The surface that the binder covered on the acetolactate synthase small subunit from a Marinimicrobia bacterium included an exposed strand edge, the helix beside it and a neighbouring strand. The starting design, a 64-residue minibinder, paired its first strand with that edge and laid its helix against the target's helix.

Target sequence: MIVKQTIITYVKDEPGVLNRIASHFYRLNYNIESIAAGRSEVRGITRLTIVCNHTDDYNQSLIKNHLEDLDTVLDVIDISNVPSVLREHALVKLKPGKKGMSLLNDLVSEKGAKIIDNDNSICIVEATGEVEEVENLIKKLKQFEILEIMRSGKVAMVKVDQDEHRVEIEEMKRQKGWTTQQISDALY

Starting binder sequence: GRTLIVSISKQHFNEEFIKAVLKAFLGDDKITVEKKDNRLTVTTSDGDTYDAFQSKSNLSLTIE

Folding the sequences together gives this model.
Amino acid sequence: MIVKQTIITYVKDEPGVLNRIASHFYRLNYNIESIAAGRSEVRGITRLTIVCNHTDDYNQSLIKNHLEDLDTVLDVIDISNVPSVLREHALVKLKPGKKGMSLLNDLVSEKGAKIIDNDNSICIVEATGEVEEVENLIKKLKQFEILEIMRSGKVAMVKVDQDEHRVEIEEMKRQKGWTTQQISDALY
Amino acid sequence: GRTLIVSISKQHFNEEFIKAVLKAFLGDDKITVEKKDNRLTVTTSDGDTYDAFQSKSNLSLTIE
Repeated sequence: MIVKQTIITYVKDEPGVLNRIASHFYRLNYNIESIAAGRSEVRGITRLTIVCNHTDDYNQSLIKNHLEDLDTVLDVIDISNVPSVLREHALVKLKPGKKGMSLLNDLVSEKGAKIIDNDNSICIVEATGEVEEVENLIKKLKQFEILEIMRSGKVAMVKVDQDEHRVEIEEMKRQKGWTTQQISDALY
Repeated sequence: GRTLIVSISKQHFNEEFIKAVLKAFLGDDKITVEKKDNRLTVTTSDGDTYDAFQSKSNLSLTIE
């Protein structure tokens, strides 16, 4: 049985931390579908959104427990069954061809999609929205010659009535004894 | 189908990280990765090949 998980991980923003995290997924036979990383609201802390799955009859807390044991990991939150917002942003550079331009205009008429740059032969299409909507548009755009794709990855945040994890971040910093100096080298 | 999407800041986006994520996605610890411009060709231990798009901070791969 395939079990899909969405995991938020807060980590020190330092070299090598993401390699260690990815390696844990591999060693535990998890399949990573998406990793998106960026600065969190807390200086020096990176927020990861990781979407993964596992095919075995497996403890769903296994990856959370392993990541929590890392000294560079502040907190791990499994939001798979928590009401959440899931979004993605993508840019696709493509050649529609002269006859394909009409079809491209029809495809991008959907909410959250538009042509943001073009010349006589090349277009850049932007898509933003729910993960499935972005994925479906990208699938349709692959009928054209694709030159370049940038995807933000899946980003997630629990809905406003589930905002308990923010308090846990502040508490975990205190419990780990992390000082501003230990995390101030992150880019601000 | 399956899709791998990785988006991280460029300071963390190195060859060792890319290989670790691809191994986890493909379930194969003996992959070969060749890069040309914005494309990666990934060859599994079984000889299957997959193409991925890569930039300084982004990787995407779709298995149909």

All structures and outcomes here came from a predictive model, and real binding may differ. Each variant was built on and compared with the best design up to that point, called the reference.

## Variant 1: I8K+E16I+F17M

I8K+E16I+F17M was predicted to destabilize the complex. In the starting design, binder loop residue I8 lay against target L18 and A37. On the binder's helix, E16 grazed target N19, while F17 nestled among target L18, N19, A22 and I35. The variant could not be placed reliably, so its contacts were unknown. A charge beside nonpolar residues and the loss of an aromatic ring were both plausible causes. The starting design remained the reference.

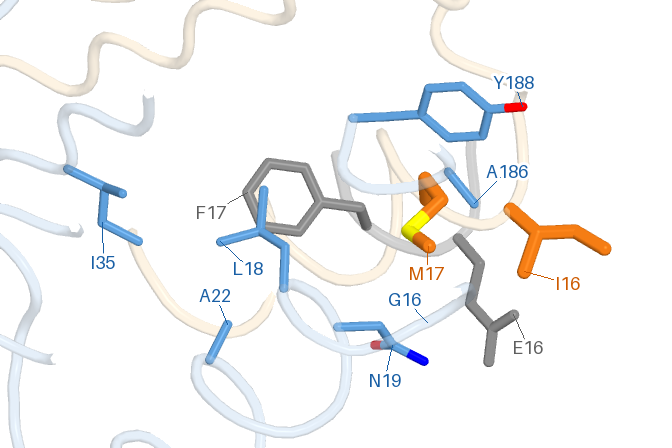
F17M and E16I near target L18, N19, A22 and I35, with old side chains in gray, new ones in orange and target residues in blue. In every panel, a dashed line is a polar contact in that particular model; the text goes by what most predictions agree on, which may be fewer bonds.

## Variant 2: T3Y+F25H+F53N

The combination T3Y+F25H+F53N was expected to hurt and was dropped. T3, in the binder's first strand, had hydrogen-bonded to target E135. Helix residue F25 had only brushed target N31 and I32, as had fourth-strand F53 with target L147 and I149. Again no dependable binding arrangement emerged. Making both phenylalanines polar may have weakened the binder's own core, although the bulky tyrosine could also have been responsible.

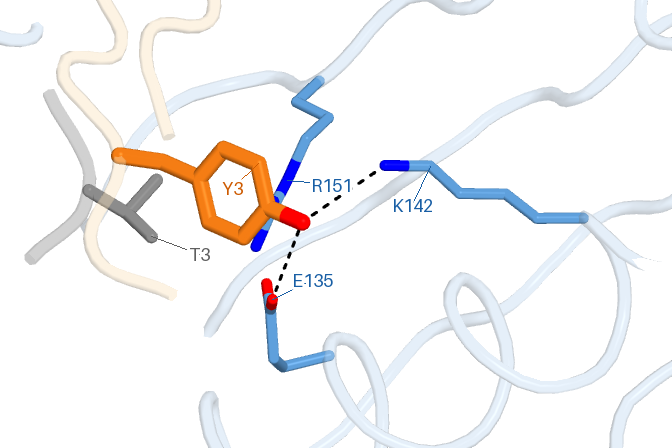
T3Y with target E135, K142 and R151.

## Variant 3: I5V+I8A+N14T

I5V+I8A+N14T was predicted to stabilize the complex greatly and became the reference. Like the isoleucine before it, binder V5 formed backbone hydrogen bonds with target E33, S34 and I35 and rested against R151 and G153. In the following loop, A8 withdrew to a light touch on target L18 and A37, and T14 gave up a faint contact with N19.

Binder V6 gained packing on target I35, while binder R2 and S7 lost theirs on N31 and S152. Smaller side chains may have let the paired strands settle together more comfortably, but no single substitution could be credited.

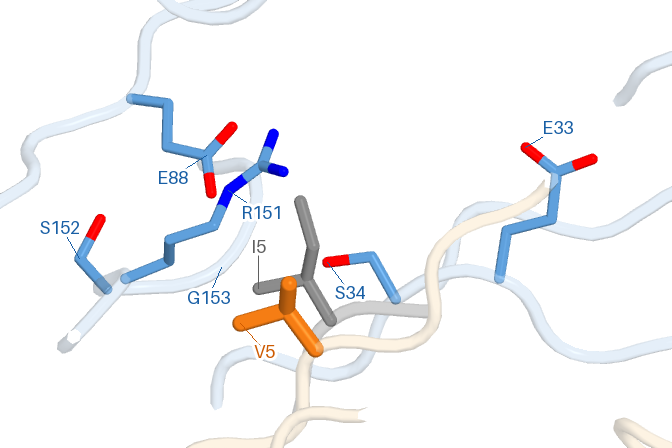
I5V among target E33, S34, R151, S152 and G153.

## Variant 4: K23Q+E64N

With K23Q+E64N, the predicted stability was essentially unchanged, and the reference stood. K23 on the binder's helix had leaned on target Y26, which the shorter glutamine scarcely reached. The binder's last residue had no consistent target contact in either form. The lysine's charge therefore seemed dispensable.

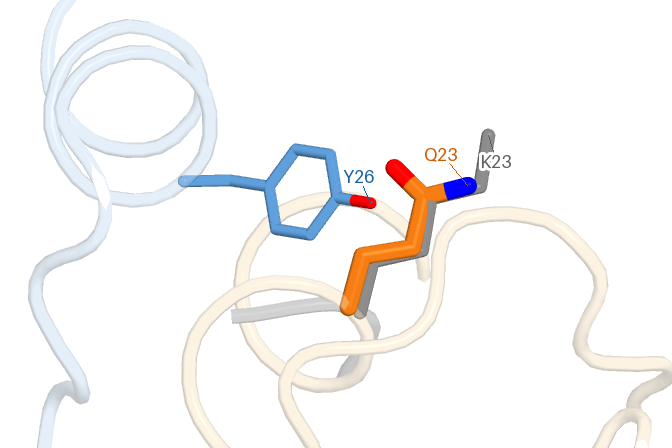
K23Q beside target Y26.

## Variant 5: Q11M

Q11M alone was expected to hurt badly and was discarded. The glutamine, in the loop after the binder's first strand, had only skimmed target D13. Methionine settled on target L18, while binder H12 lost both its packing there and its hydrogen bond to D13. Binder S7 also lost its hydrogen bond to the backbone of target S152.

New hydrogen bonds from binder T3 to target E135 and from binder S9 to the A37 backbone did not compensate. The methionine probably competed with H12 for L18, showing how an added hydrophobic contact can displace a more useful one.

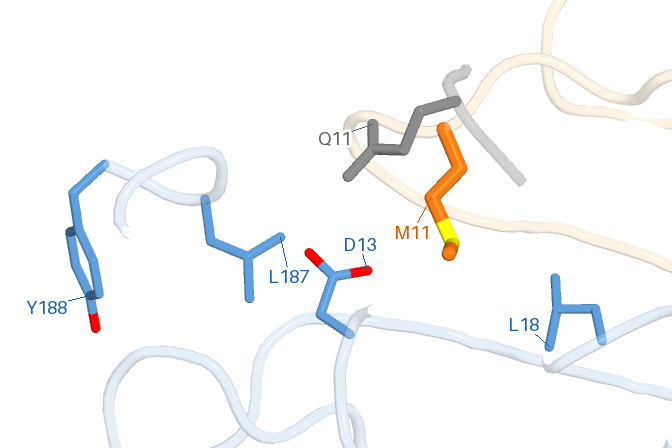
Q11M with target D13, L18, L187 and Y188.

## Variant 6: K23M

The single substitution K23M was predicted to stabilize the complex and was carried forward. This binder helix position still rested on target Y26, and binder D29 gained a hydrogen bond to the same tyrosine. Methionine offers a long, uncharged surface that suits an aromatic ring. Since the polar glutamine had brought no gain in variant 4, nonpolar coverage was a likelier explanation than charge removal alone.

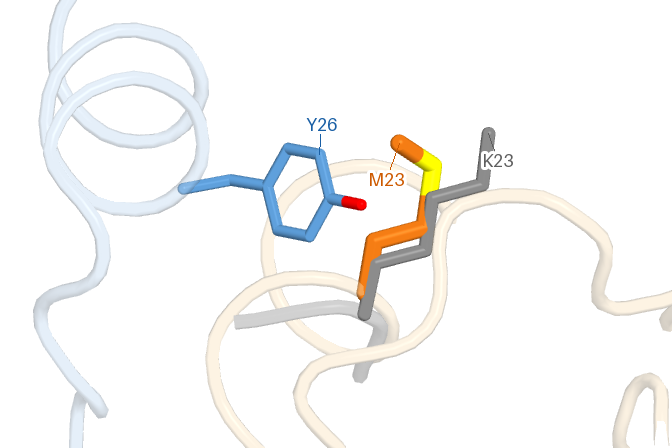
K23M next to target Y26.

## Variant 7: E16P+G27L+D29A

E16P+G27L+D29A was expected neither to help nor to hurt, and it was not kept. Position 16 on the binder's helix stayed at the fringe of target N19. In the loop after the helix, L27 packed against target Y26, N29 and N31, far more fully than glycine had. Binder A29 retained the backbone hydrogen bond and packing with Y26 but lost the aspartate's side-chain bond, and binder V6 slipped off target I35. Gains and losses may have cancelled.

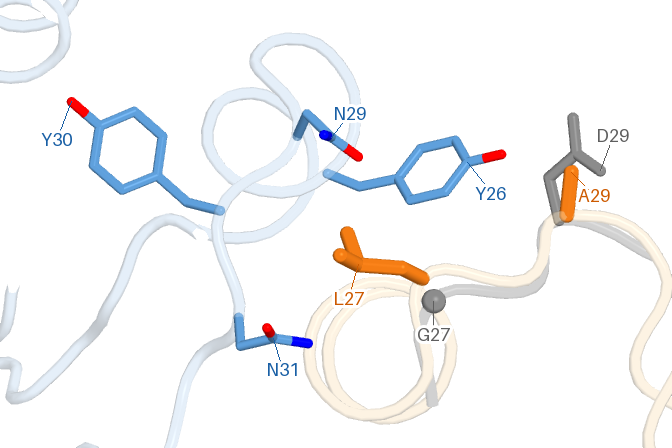
G27L and D29A near target Y26, N29, Y30 and N31.

## Variant 8: T3K

T3K was predicted to destabilize the complex, so threonine stayed. In the reference, this residue of the binder's first strand made only glancing contact with target E33 and R151. Lysine reached target E135 and formed a salt bridge, but it also brought its positive charge close to R151. That repulsion, perhaps with the loss of a strand-favoring threonine, could have outweighed the attraction.

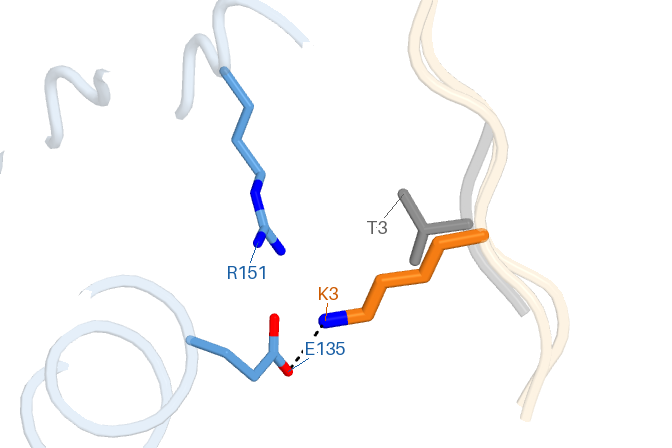
T3K with target E135 and R151.

## Variant 9: H12F

Making H12F was expected to hurt, and the reference was retained. The binder's loop histidine had both hydrogen-bonded to target D13 and packed on L18. Phenylalanine covered target V17 and L18, but its ring could not donate a hydrogen bond. Binder D29 also lost a hydrogen bond to target Y26. As in variant 5, the result suggested that the link to D13 was worth more than extra nonpolar contact.

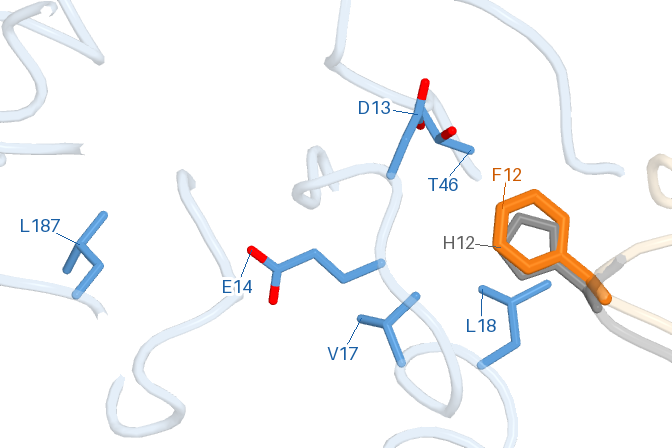
H12F among target D13, V17 and L18.

## Variant 10: S9P+M23K+A52G

The predicted complex was about as stable with S9P+M23K+A52G as without, so the variant was set aside. Binder loop residue S9 had lacked a lasting contact, whereas proline sat against target A37 and G38. The restored helix lysine still lay on target Y26, but binder D29 lost its hydrogen bond there. Position 52, in the fourth strand, stayed clear of the target. Because M23K reversed an earlier gain, it may have masked a benefit from the proline.

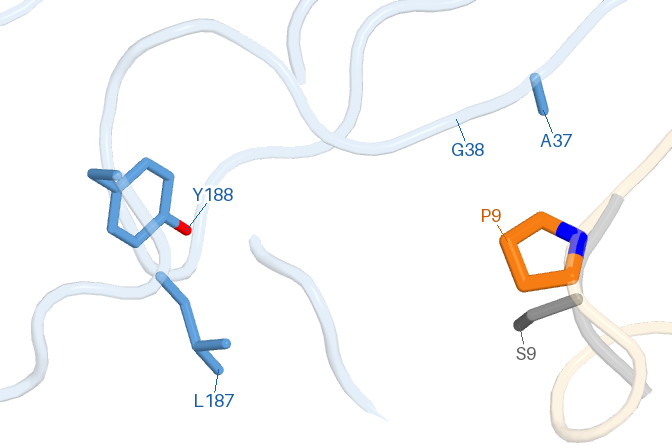
S9P near target A37, G38, L187 and Y188.

## Variant 11: S7A+E16L+F17W

S7A+E16L+F17W was predicted to destabilize the complex severely and was rejected. In the binder's first strand, A7 kept the backbone pairing with target I35 and A37 but traded serine's hydrogen bond to S152 for packing. On the helix, L16 remained marginal to target N19. W17 hydrogen-bonded to the backbone of target L18 and still packed on L18, N19 and I35, yet no longer on A22.

Binder V6 left target I35 as binder V21 moved onto it. This rearrangement hinted that tryptophan was too large for the site, though its effect was not isolated.

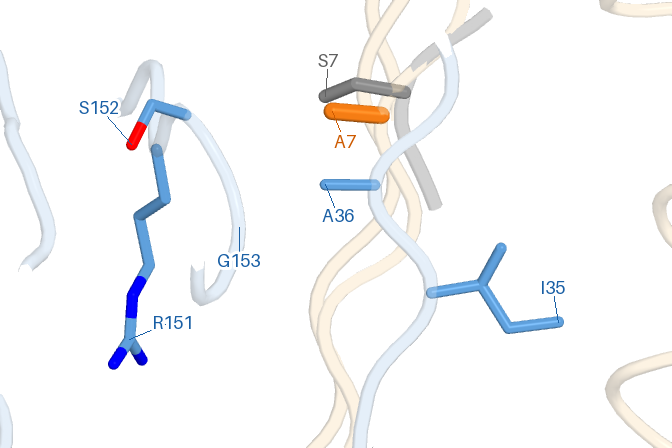
S7A with target I35, A36, R151, S152 and G153.

## Variant 12: A8Y+F25L

The pair A8Y+F25L was expected to hurt greatly and went no further. Binder loop residue A8 had sat lightly against target L18 and A37, and helix residue F25 had packed on target E33. The variant had no trustworthy bound structure. Tyrosine might have crowded a spot where alanine fitted, or leucine might have filled the phenylalanine's space poorly. Variants 1 and 2 were consistent with these respective readings, but they too carried several substitutions.

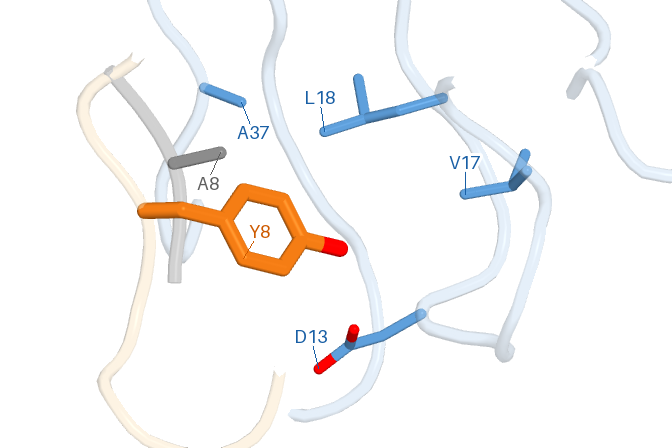
A8Y near target D13, V17, L18 and A37.

## Variant 13: S7K+S60V+T62D

S7K+S60V+T62D was predicted to stabilize the complex and became the new reference. In the binder's first strand, K7 preserved the backbone pairing and lay along target M150 and S152, giving up the serine's hydrogen bond. Positions 60 and 62, in the fifth strand, had made no regular contact before. Now V60 packed on target I149 and R151, and D62 formed a salt bridge with target K142, despite the nearby negative charge of E135.

Binder F53 also settled onto target I146, E148 and I149. This broader contact across the binder's sheet plausibly outweighed the loss of V6 packing on target I35 and of the D29 hydrogen bond to target Y26.

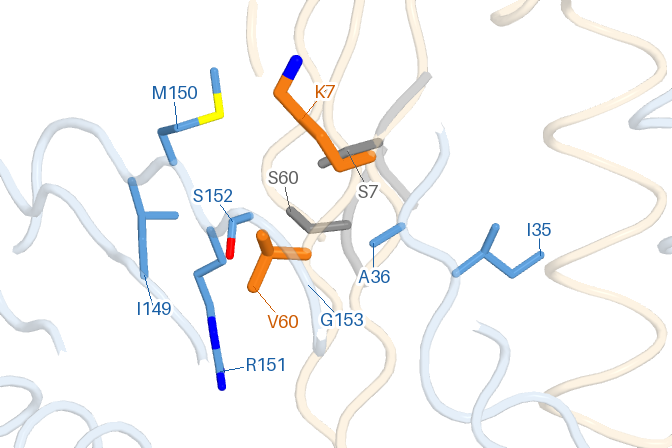
S7K and S60V with target I35, I149, M150, R151 and S152.

## Variant 14: S9P+Q54L

S9P+Q54L was expected to help, and both substitutions were adopted. Where the binder's loop serine had just brushed target A37, proline packed on A37 and G38, as in variant 10. Its rigid ring may also have steadied the loop. Position 54, in the fourth strand, had no persistent target contact before or after. The contacts thus pointed toward the proline, although an indirect contribution from leucine remained possible.

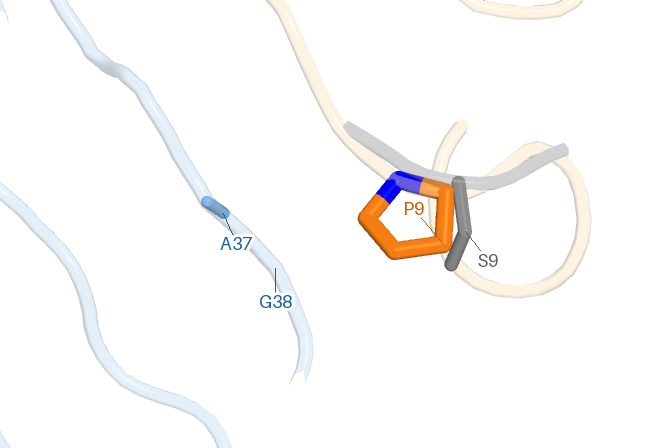
S9P beside target A37 and G38.

## Variant 15: K56S

K56S left the predicted stability about level and was not adopted. Neither side chain at this binder loop position engaged the target consistently, which fitted the indifferent result. Binder H12 lost some packing on target D13 at no evident cost.

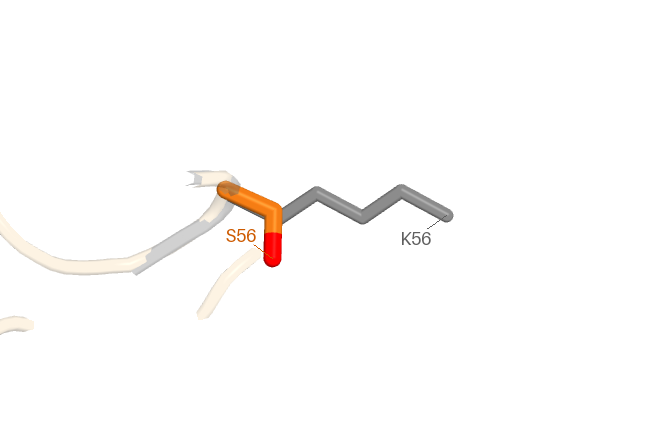
K56S, with no target residue close enough to be drawn.

## Variant 16: Q11H+L22I

For Q11H+L22I, the expected effect was negligible, and the reference was kept. Binder loop residue Q11 had no stable contact in this background, while histidine hydrogen-bonded to target D13. Unlike methionine, it left the contacts of binder H12 intact. Helix position 22 stayed off the target. Binder V21 gained packing on target I35, and binder D62 lost packing on K142 but moved away from E135, with no apparent net benefit.

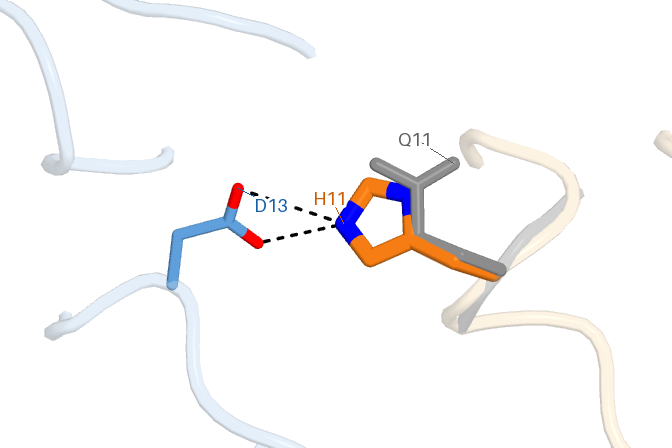
Q11H beside target D13.

## The final design and the target's preferences

The best design was variant 14, carrying I5V+S7K+I8A+S9P+N14T+K23M+Q54L+S60V+T62D. It had a confidently modelled interface and was predicted to form a far more stable complex than the starting design.

Final binder sequence: GRTLVVKAPKQHFTEEFIKAVLMAFLGDDKITVEKKDNRLTVTTSDGDTYDAFLSKSNLVLDIE

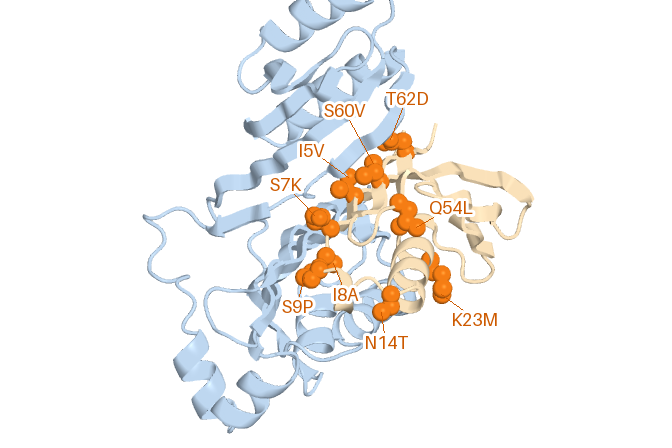
The whole final complex, with the target in pale blue, the binder in pale orange and side chains that differ from the start as orange spheres.

The predictions favored a binder strand paired with target E33 to A37 through the backbones of positions 5 and 7, with compact residues at 5 and 8 and proline at 9. Around target L18, they favored H12, which also hydrogen-bonded to D13, and retention of F17. Target Y26 was best served by a long nonpolar side chain at binder position 23. On the neighbouring strand, they favored hydrophobic F53 and V60 against target I149, with an acidic residue at 62 facing K142. Of these preferences, only those at 12 and 23 were tested by single substitutions.

The clearest things to avoid were lysine at binder position 3, close to target R151, and hydrophobic replacements at 11 or 12 that cost the histidine's bond to D13. More tentatively, the predictions argued against lysine or tyrosine at 8 and against replacing the phenylalanines at 17, 25 and 53.